Scientist: This site on a bacterial DUF1330 domain-containing protein mixes greasy side chains, strand backbone and charged helix surfaces. How does a small helical binder satisfy all three?

The target is MGVIMRIIQQFDPAYEREFMALEKQFDALEKQRPDYPKGKRMQPISGGEPAHSLIWQYEFPDLETAYQTLNFFSGDDGHEDLFRQQVAFIRLVKIEFYKSLDF

The starting binder is MLTFEELVRIVLDLEEDEYEEYTDEEIAEAINIVYTYGVEKLKGLSDEEFQKFIEENPEERKIFRKIISFFR

The predicted pose of the binder on its target:
């Protein structure tokens, strides 16, 4: 049974262009690493999160694998630089985990 | 209920045999709580202020290196 991890970032609407430009650079960096999970990026049309949110989502085989993935970019200066820049535009973050149900 | 220090230990580094000491719910909660804490601390700091914060709080260095290192 898989585990879905969602990283939810509610950003400042006034800085949507800047936030998304940085997000594209995260995407480019991740694509240079074939061993990194290729998560799906989404922005809400409706639901519990405000429209000015970015959701990154990936299904792992279990929670332990998701946990271990958290260290993937450890020591990567380029990744750390992007994160420090993007954090300035974030209002709130959440990480949520869901069991993937097989019916 | 886990203390913040226990939540931090979960996020920083569980040995293979320690993972089984916690439920999935506890591990998921620790990740969310510690990650949120770190982002909130980083949000208001310049690079200079962050370096000063780390110098004054060496025990938190591992938390922020971990949080800075994980993103998509």
């Amino acid at each position: 049974m898989g585990v879905i991890m969602r990283i939810i970032q509610q950003f400042d609407p006034a800085y949507e262009r800047e936030f998304m430009a940085l997000e594209k650079q995260f995407d480019a960096l991740e694509k240079q690493r074939p061993d990194y999970p290729k998560g799906k990026r989404m922005q809400p049309i409706s639901g519990g999160e405000p429209a000015h949110s970015l959701i990154w989502q990936y299904e792992f085989p279990d929670l332990e694998t998701a946990y271990q993935t958290l260290n993937f970019f450890s020591g990567d200066d380029g990744h750390e630089d992007l994160f420090r820049q993007q954090v300035a535009f974030i209002r709130l973050v959440k990480i949520e985990f869901y069991k993937s149900l097989d019916f | 209920m886990l203390t913040f220090e226990e939540l931090v230990r979960i996020v920083l580094d569980l040995e293979e045999d320690e993972y089984e000491e916690y439920t999935d719910e506890e591990i998921a909660e620790a990740i969310n709580i510690v990650y949120t804490y770190g982002v909130e601390k980083l949000k208001g700091l310049s690079d200079e202020e962050f370096q000063k914060f780390i110098e004054e709080n060496p025990e938190e260095r591992k938390i922020f290196r971990k949080i800075i290192s994980f993103f998509r």

Colleague: Every structure and binding effect here is a model prediction, and none is an experimental finding. We compare each mutant of the binder with the current lead, beginning with the starting design.

Scientist: Binder Asp24 rests on target Leu63, and binder Phe70 on target Leu70. Do Asp24Ser and Phe70Leu make a better binder?

Colleague: No, a far worse one is predicted. No reliable pose emerges. Both side chains shrink, which may cost packing, but neither can be blamed alone.

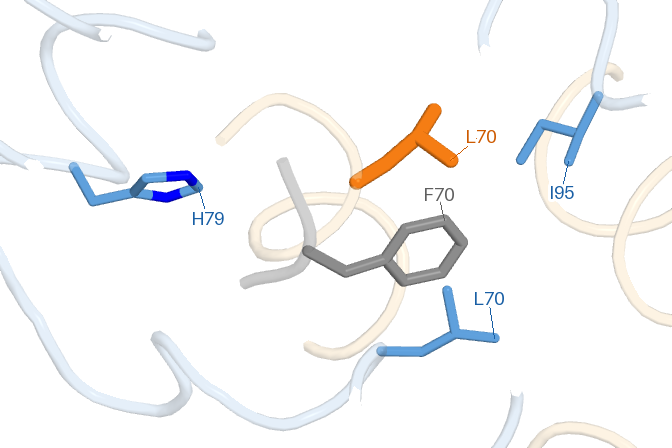
Phe70Leu on the earlier design's pose near target Leu70, His79 and Ile95, with the old side chain gray, the new orange and target residues blue. Dashes in these pictures mark polar contacts in a single prediction; some don't hold up in repeat predictions, and the text doesn't count them.

Scientist: Val11 grazes target Tyr67, Tyr35 lies on target Val93 and Ile95, and Lys66 hydrogen-bonds to target Asn71. Should I worry about Val11Thr, Tyr35Phe and Lys66Arg?

Colleague: Yes, binding is predicted to worsen. Thr11 makes a backbone hydrogen bond with Tyr67 and Arg66 keeps the Asn71 bond, but Phe35 loses Val93. Thinner packing on that strand may contribute.

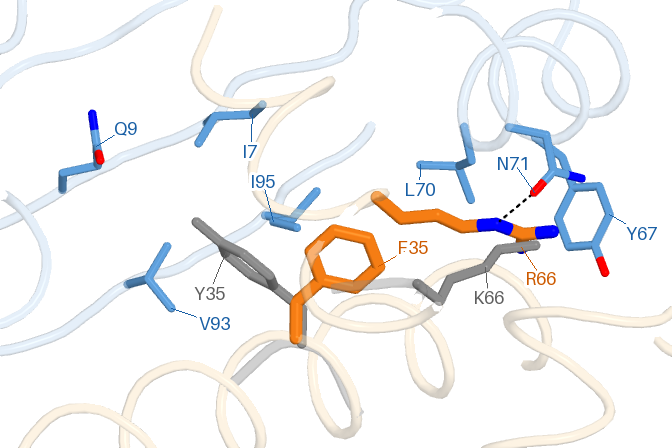
Tyr35Phe and Lys66Arg with target Asn71, Val93 and Ile95.

Scientist: Tyr19 touches target Leu63 and bonds to target Glu64's backbone, while Phe70 meets target Leu70. How does Tyr19Phe with Phe70Trp stack up?

Colleague: Far ahead in the predictions, so it becomes the current lead. Phe19 lies against Glu64 and Tyr67. Trp70 spans target Tyr67, Leu70 and Asn71 and hydrogen-bonds to Asn71, as does binder Glu15. Tryptophan's larger ring and NH plausibly suit this partly polar patch, though the mutations share the credit.

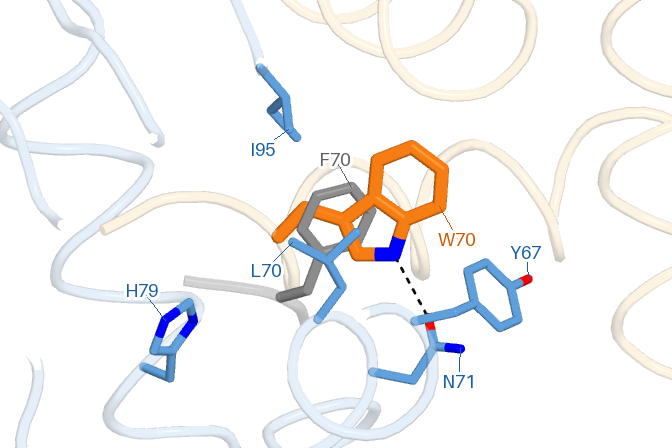
Phe70Trp with target Tyr67, Leu70 and Asn71.

Scientist: Ala28 sits against target Phe97. What is the impact of Ala28Glu?

Colleague: Predicted binding strength drops sharply. Glu28 still meets Phe97, but binder Glu15 loses Tyr67 and Asn71. A larger, charged group probably fits this nonpolar spot poorly.

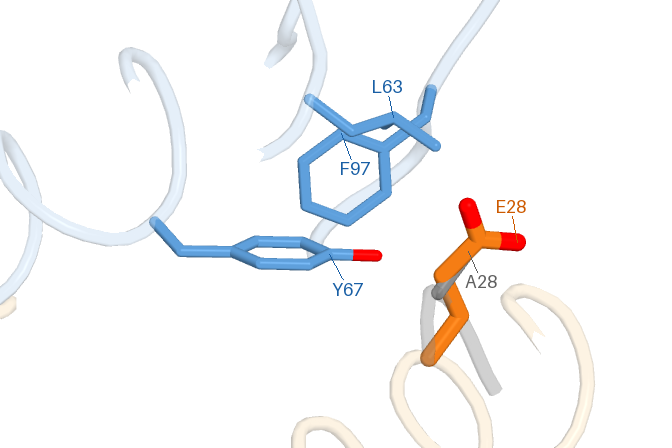
Ala28Glu with target Leu63, Tyr67 and Phe97.

Scientist: Ser46's backbone bonds to target Arg84, and Phe50 leans on that arginine. Would a mutant with Ser46Asp and Phe50Tyr beat the lead?

Colleague: Probably not; it is expected to fall short. Tyr50 keeps the packing, but Asp46 only brushes Arg84, and binder Glu15's bonds disappear. An acid near an arginine apparently doesn't guarantee a salt bridge.

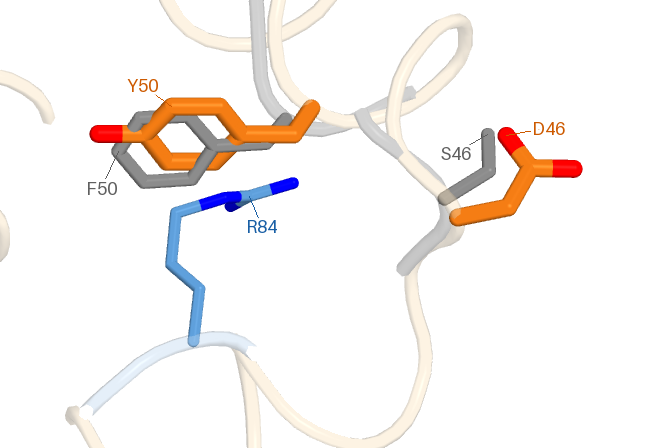
Phe50Tyr and Ser46Asp with target Arg84.

Scientist: Asn32 touches target Ile95 and hydrogen-bonds to its backbone. Up, down or flat for Asn32Gln?

Colleague: Down, by prediction. Gln32 loses the bond and hardly reaches Ile95. The extra methylene likely carries the amide out of position.

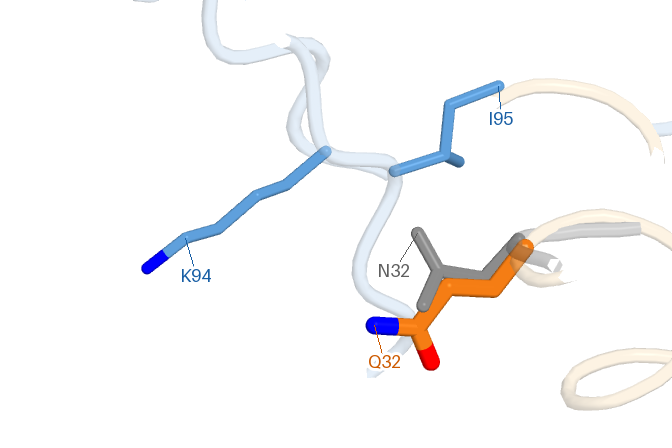
Asn32Gln with target Lys94 and Ile95.

Scientist: Leu45's backbone bonds to target Arg84, and Ile68 lies on target Glu80 and Phe83. Do Leu45Met and Ile68Met improve the binder?

Colleague: No, the model makes it far worse and finds no convincing pose. Trading branched side chains for flexible ones might loosen the binder, but there are no contacts to show the cause.

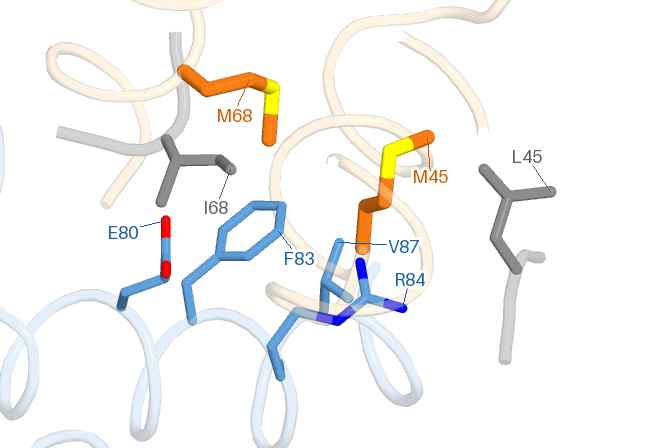
Ile68Met and Leu45Met on the earlier design's pose, near target Glu80, Phe83 and Arg84.

Scientist: Lys43 bonds to the backbone of target Ile90 and Arg91, and Ser46 to target Arg84. Arg72 meets target Ile7 and Trp56 and bonds to target Tyr36 and Thr69. Could Lys43His, Ser46Met and Arg72Lys wreck binding?

Colleague: Yes, predicted binding suffers badly, and the pose shifts. Met46 finds target Val87, but His43 loses the backbone bonds and Lys72 sits near target Arg41, a like charge. Lysine's reach at 43 and arginine's broad bonding group at 72 may both matter.

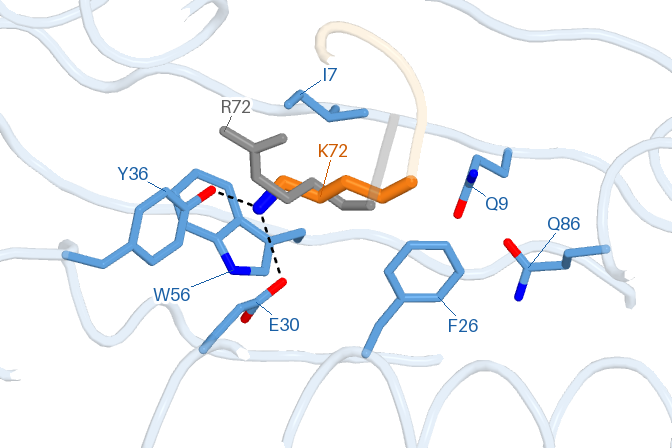
Arg72Lys with target Ile7, Tyr36 and Trp56.

Scientist: Tyr35 covers target Ile7, Val93, Lys94 and Ile95, Leu42 meets target Phe83, and Arg65 pairs with target Glu80. Where do Tyr35Glu, Leu42Asp and Arg65Glu leave us?

Colleague: Far behind the lead, in a different predicted pose. Glu35 moves to target Tyr67, while Asp42 and Glu65 find no stable partner. Putting acids on greasy patches and reversing a salt bridge probably all hurt.

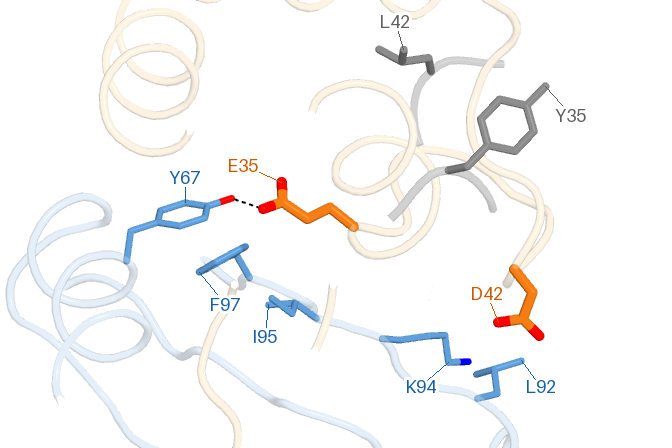
Tyr35Glu and Leu42Asp near target Tyr67, Ile95 and Phe97, with the old binder laid onto the new pose.

Scientist: Glu15 rests on target Tyr67 and hydrogen-bonds to it and target Asn71. What does Glu15Asp do?

Colleague: Computed binding strength increases, and this becomes the lead. Asp15 gives up Asn71 but keeps Tyr67, which gains a bond to binder Val11's backbone. The shorter acid may let this helix settle better around the tyrosine.

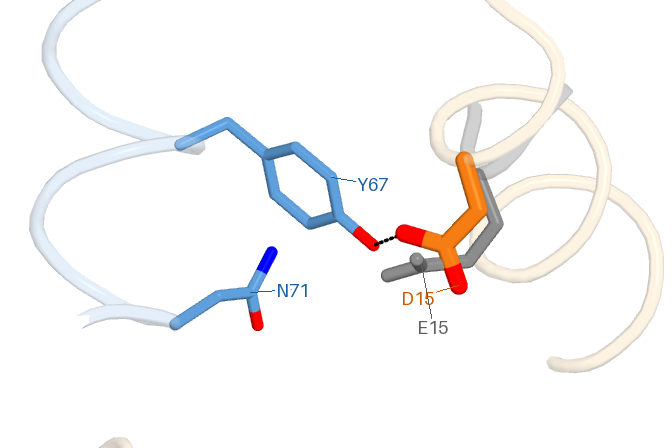
Glu15Asp with target Tyr67 and Asn71.

Scientist: Tyr35 covers the target strand around Val93, Phe50 meets target Arg84, and Ile68 meets target Glu80 and Phe83. Would Tyr35Leu, Phe50Asp and Ile68Met together win?

Colleague: Probably not; the prediction falls far short. Asp50 gains a salt bridge to Arg84 and Met68 keeps its packing, but Leu35 misses target Ile7 and binder Thr36 loses its bond to Val93. Weaker hold on the strands may outweigh the new charge pair.

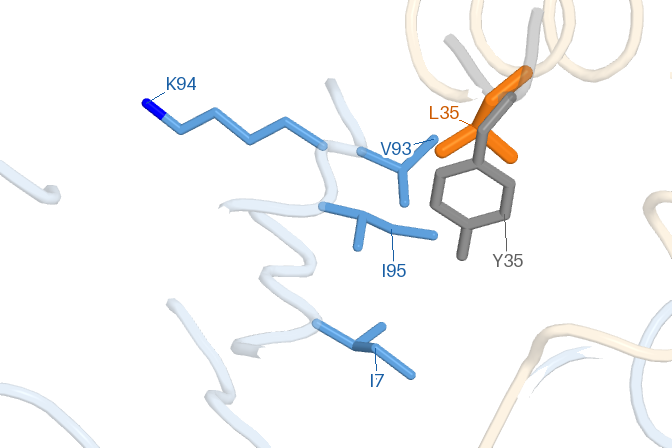
Tyr35Leu with target Ile7, Val93, Lys94 and Ile95.

Scientist: Asp47 forms a salt bridge with target Arg84, Phe50 leans on it, and Ile68 touches target Glu80 and Phe83. Which way for Asp47Tyr, Phe50Ile and Ile68Met?

Colleague: Up, in the model, so all three enter the lead. Tyr47 lies along target Asp81, Arg84 and Gln85, hydrogen-bonding to the first two, while Ile50 and Met68 keep the old partners. A neutral polar ring plausibly suits mixed charges, though its contribution isn't isolated. Methionine at 68 seems tolerable in this combination.

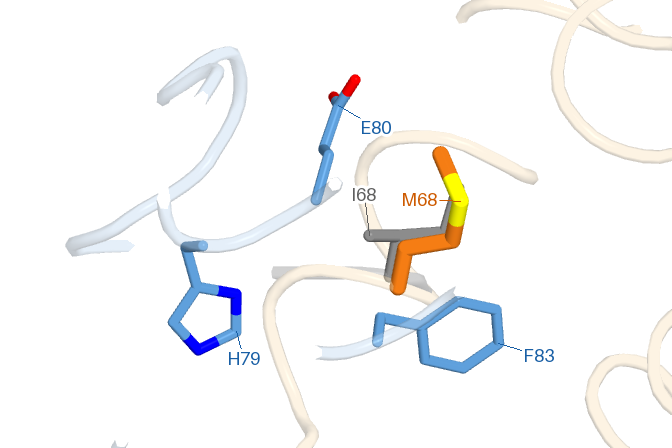
Ile68Met with target His79, Glu80 and Phe83.

Scientist: Phe53 has no lasting contact with the target. Does Phe53Val make a better binder?

Colleague: No, a much worse one is predicted. Val53 makes no stable contact either, yet binder Val11 and Leu14 lose target Tyr67. The ring may support the binder's own fold, which positions distant interface residues.

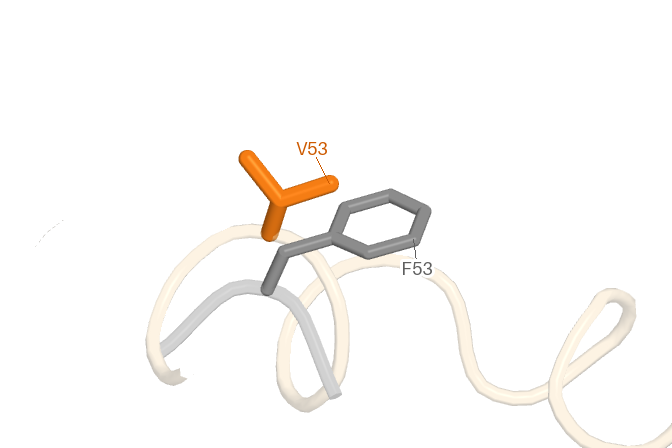
Phe53Val with the old binder laid onto the new pose and no target residue near enough to draw.

Scientist: Lys66 touches target Asn71. Phe71 nestles among target residues including Phe26, Phe83, Val87, Ile90 and Val93. Should Lys66Phe with Phe71Leu worry me?

Colleague: Yes, binding is expected to weaken. Phe66 meets target Leu70 and Asn71, but Leu71 moves to another patch, around target Tyr36, Trp56 and Phe60. Leucine may be too small to anchor the tail in the original pocket.

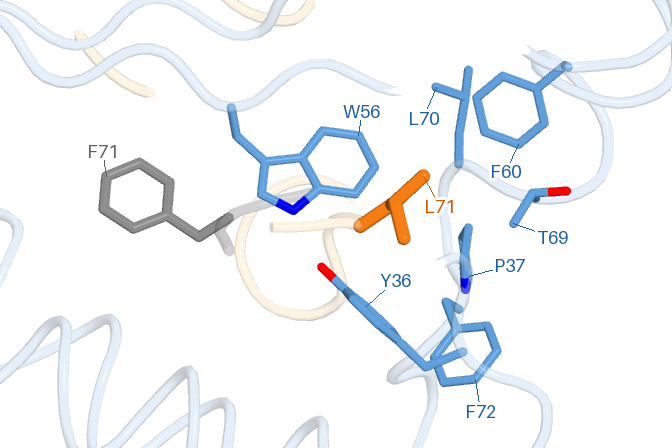
Phe71Leu near target Tyr36, Trp56 and Phe60, with the old binder laid onto the new pose.

Scientist: Tyr35 spans target Ile7 and Val93 through Ile95, and Lys43 bonds to the backbone of target Ile90 and Arg91. How do Tyr35Trp and Lys43Val compare with the lead?

Colleague: Far behind, as modelled. Trp35 retains only Val93 and Ile95, and Val43 touches target Val87 and Ile90 without the bonds. Added hydrophobic bulk apparently doesn't replace fit and hydrogen bonding.

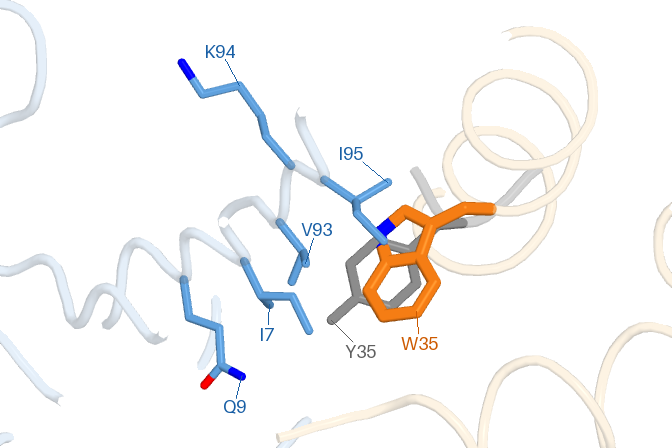
Tyr35Trp with target Ile7, Val93, Lys94 and Ile95.

Scientist: Thr36 hydrogen-bonds to the backbone of target Val93. What is the impact of Thr36Val?

Colleague: Predicted binding is about unchanged, so the lead keeps threonine. Val36 packs against Val93 instead. The two have similar shapes, and nonpolar contact may offset the lost bond.

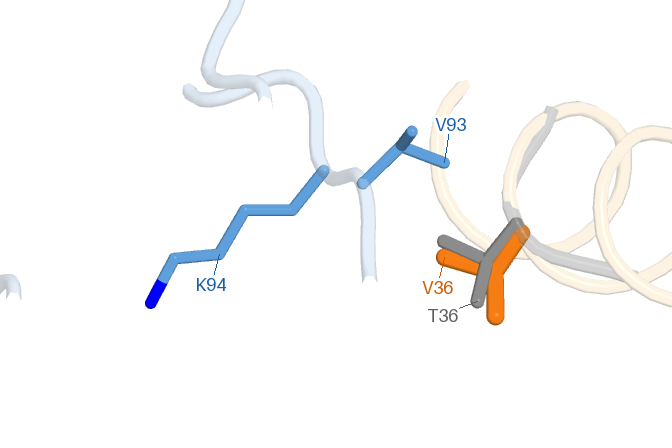
Thr36Val with target Val93 and Lys94.

Scientist: Asn32 bonds to target Ile95's backbone, and Tyr47 engages target Asp81, Arg84 and Gln85. Would Asn32His with Tyr47Asp beat the lead?

Colleague: Probably not; it is predicted to fall far short. His32 loses the backbone bond, as glutamine does. Asp47 restores the Arg84 salt bridge but sits near the like-charged Asp81. Either mutation could be responsible.

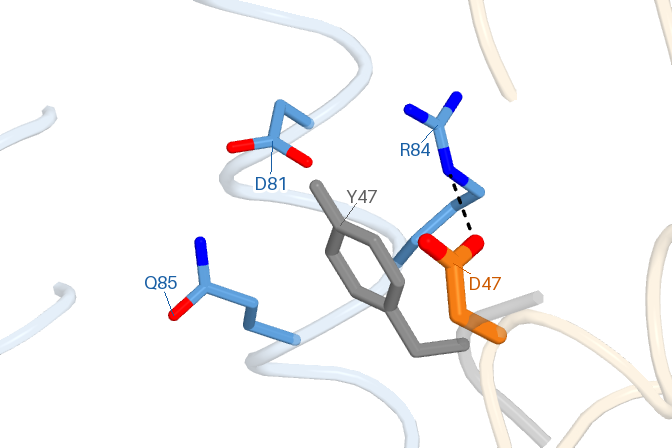
Tyr47Asp with target Asp81, Arg84 and Gln85.

Scientist: Tyr47 holds that same target patch, and Arg65 pairs with target Glu80. Up, down or flat for Tyr47Glu and Arg65Thr?

Colleague: Sharply down in the predictions. Glu47 only leans on Arg84, and Thr65 scarcely reaches Glu80. Losing both sets of polar contacts probably weakens the hold on this target helix.

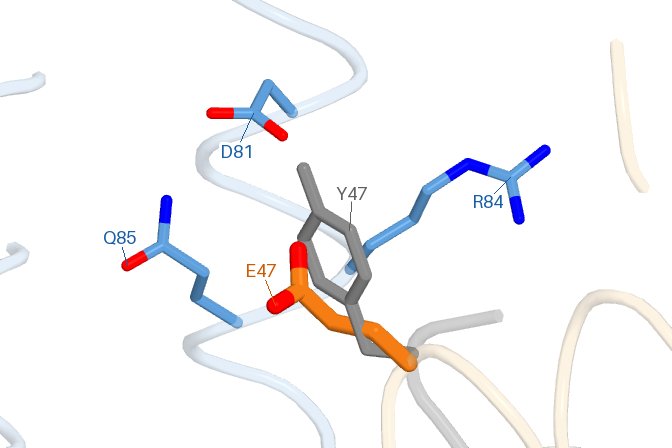
Tyr47Glu with target Asp81, Arg84 and Gln85.

Scientist: Leu42 lies against target Phe83. Does Leu42Asp alone make a better binder?

Colleague: No, a far worse one by prediction, with no dependable pose. Burying a carboxylate against an aromatic ring is likely costly. This also fits the earlier mutant with three new acids.

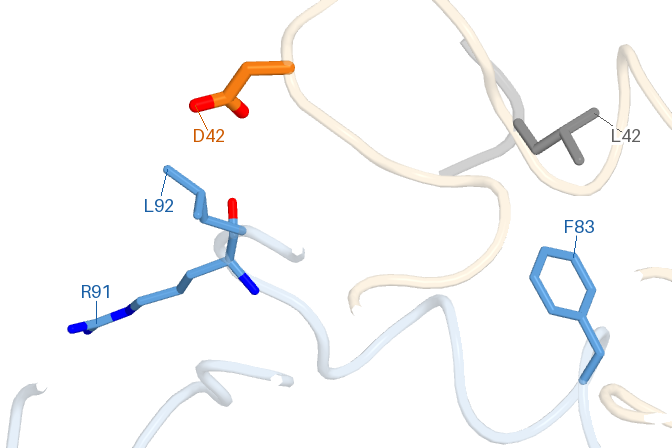
Leu42Asp on the earlier design's pose, near target Phe83, Arg91 and Leu92.

Scientist: Which design comes out best?

Colleague: The one carrying Glu15Asp, Tyr19Phe, Asp47Tyr, Phe50Ile, Ile68Met and Phe70Trp. It is predicted to bind far better than the start, with a confidently modelled interface.

Its sequence is MLTFEELVRIVLDLDEDEFEEYTDEEIAEAINIVYTYGVEKLKGLSYEEIQKFIEENPEERKIFRKIMSWFR

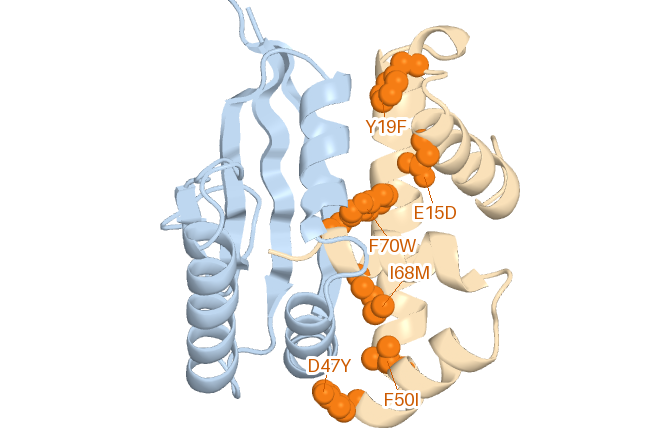
The final complex, with the target pale blue, the binder pale orange and side chains that differ from the start as orange spheres.

Scientist: So what does this target want from a binder?

Colleague: The predictions favor nonpolar cover for its greasy patches: a small residue at binder position 28 against target Phe97, leucine at 42 against target Phe83, and aromatic rings at 35, 70 and 71. Along the target's strand backbone, they favor asparagine at 32 and lysine at 43, while 36 accepts threonine or valine. Target Tyr67 suits a short acid at 15, with phenylalanine at 19 alongside.

The charged target helix appears to prefer tyrosine at 47 and arginine at 65, and arginine at 72 seems to help secure the tail. Several of these preferences rest on combined mutations and are less certain. The predictions argue against acids at nonpolar contacts, trading packing for a salt bridge, and shrinking Phe53, which matters even without touching the target.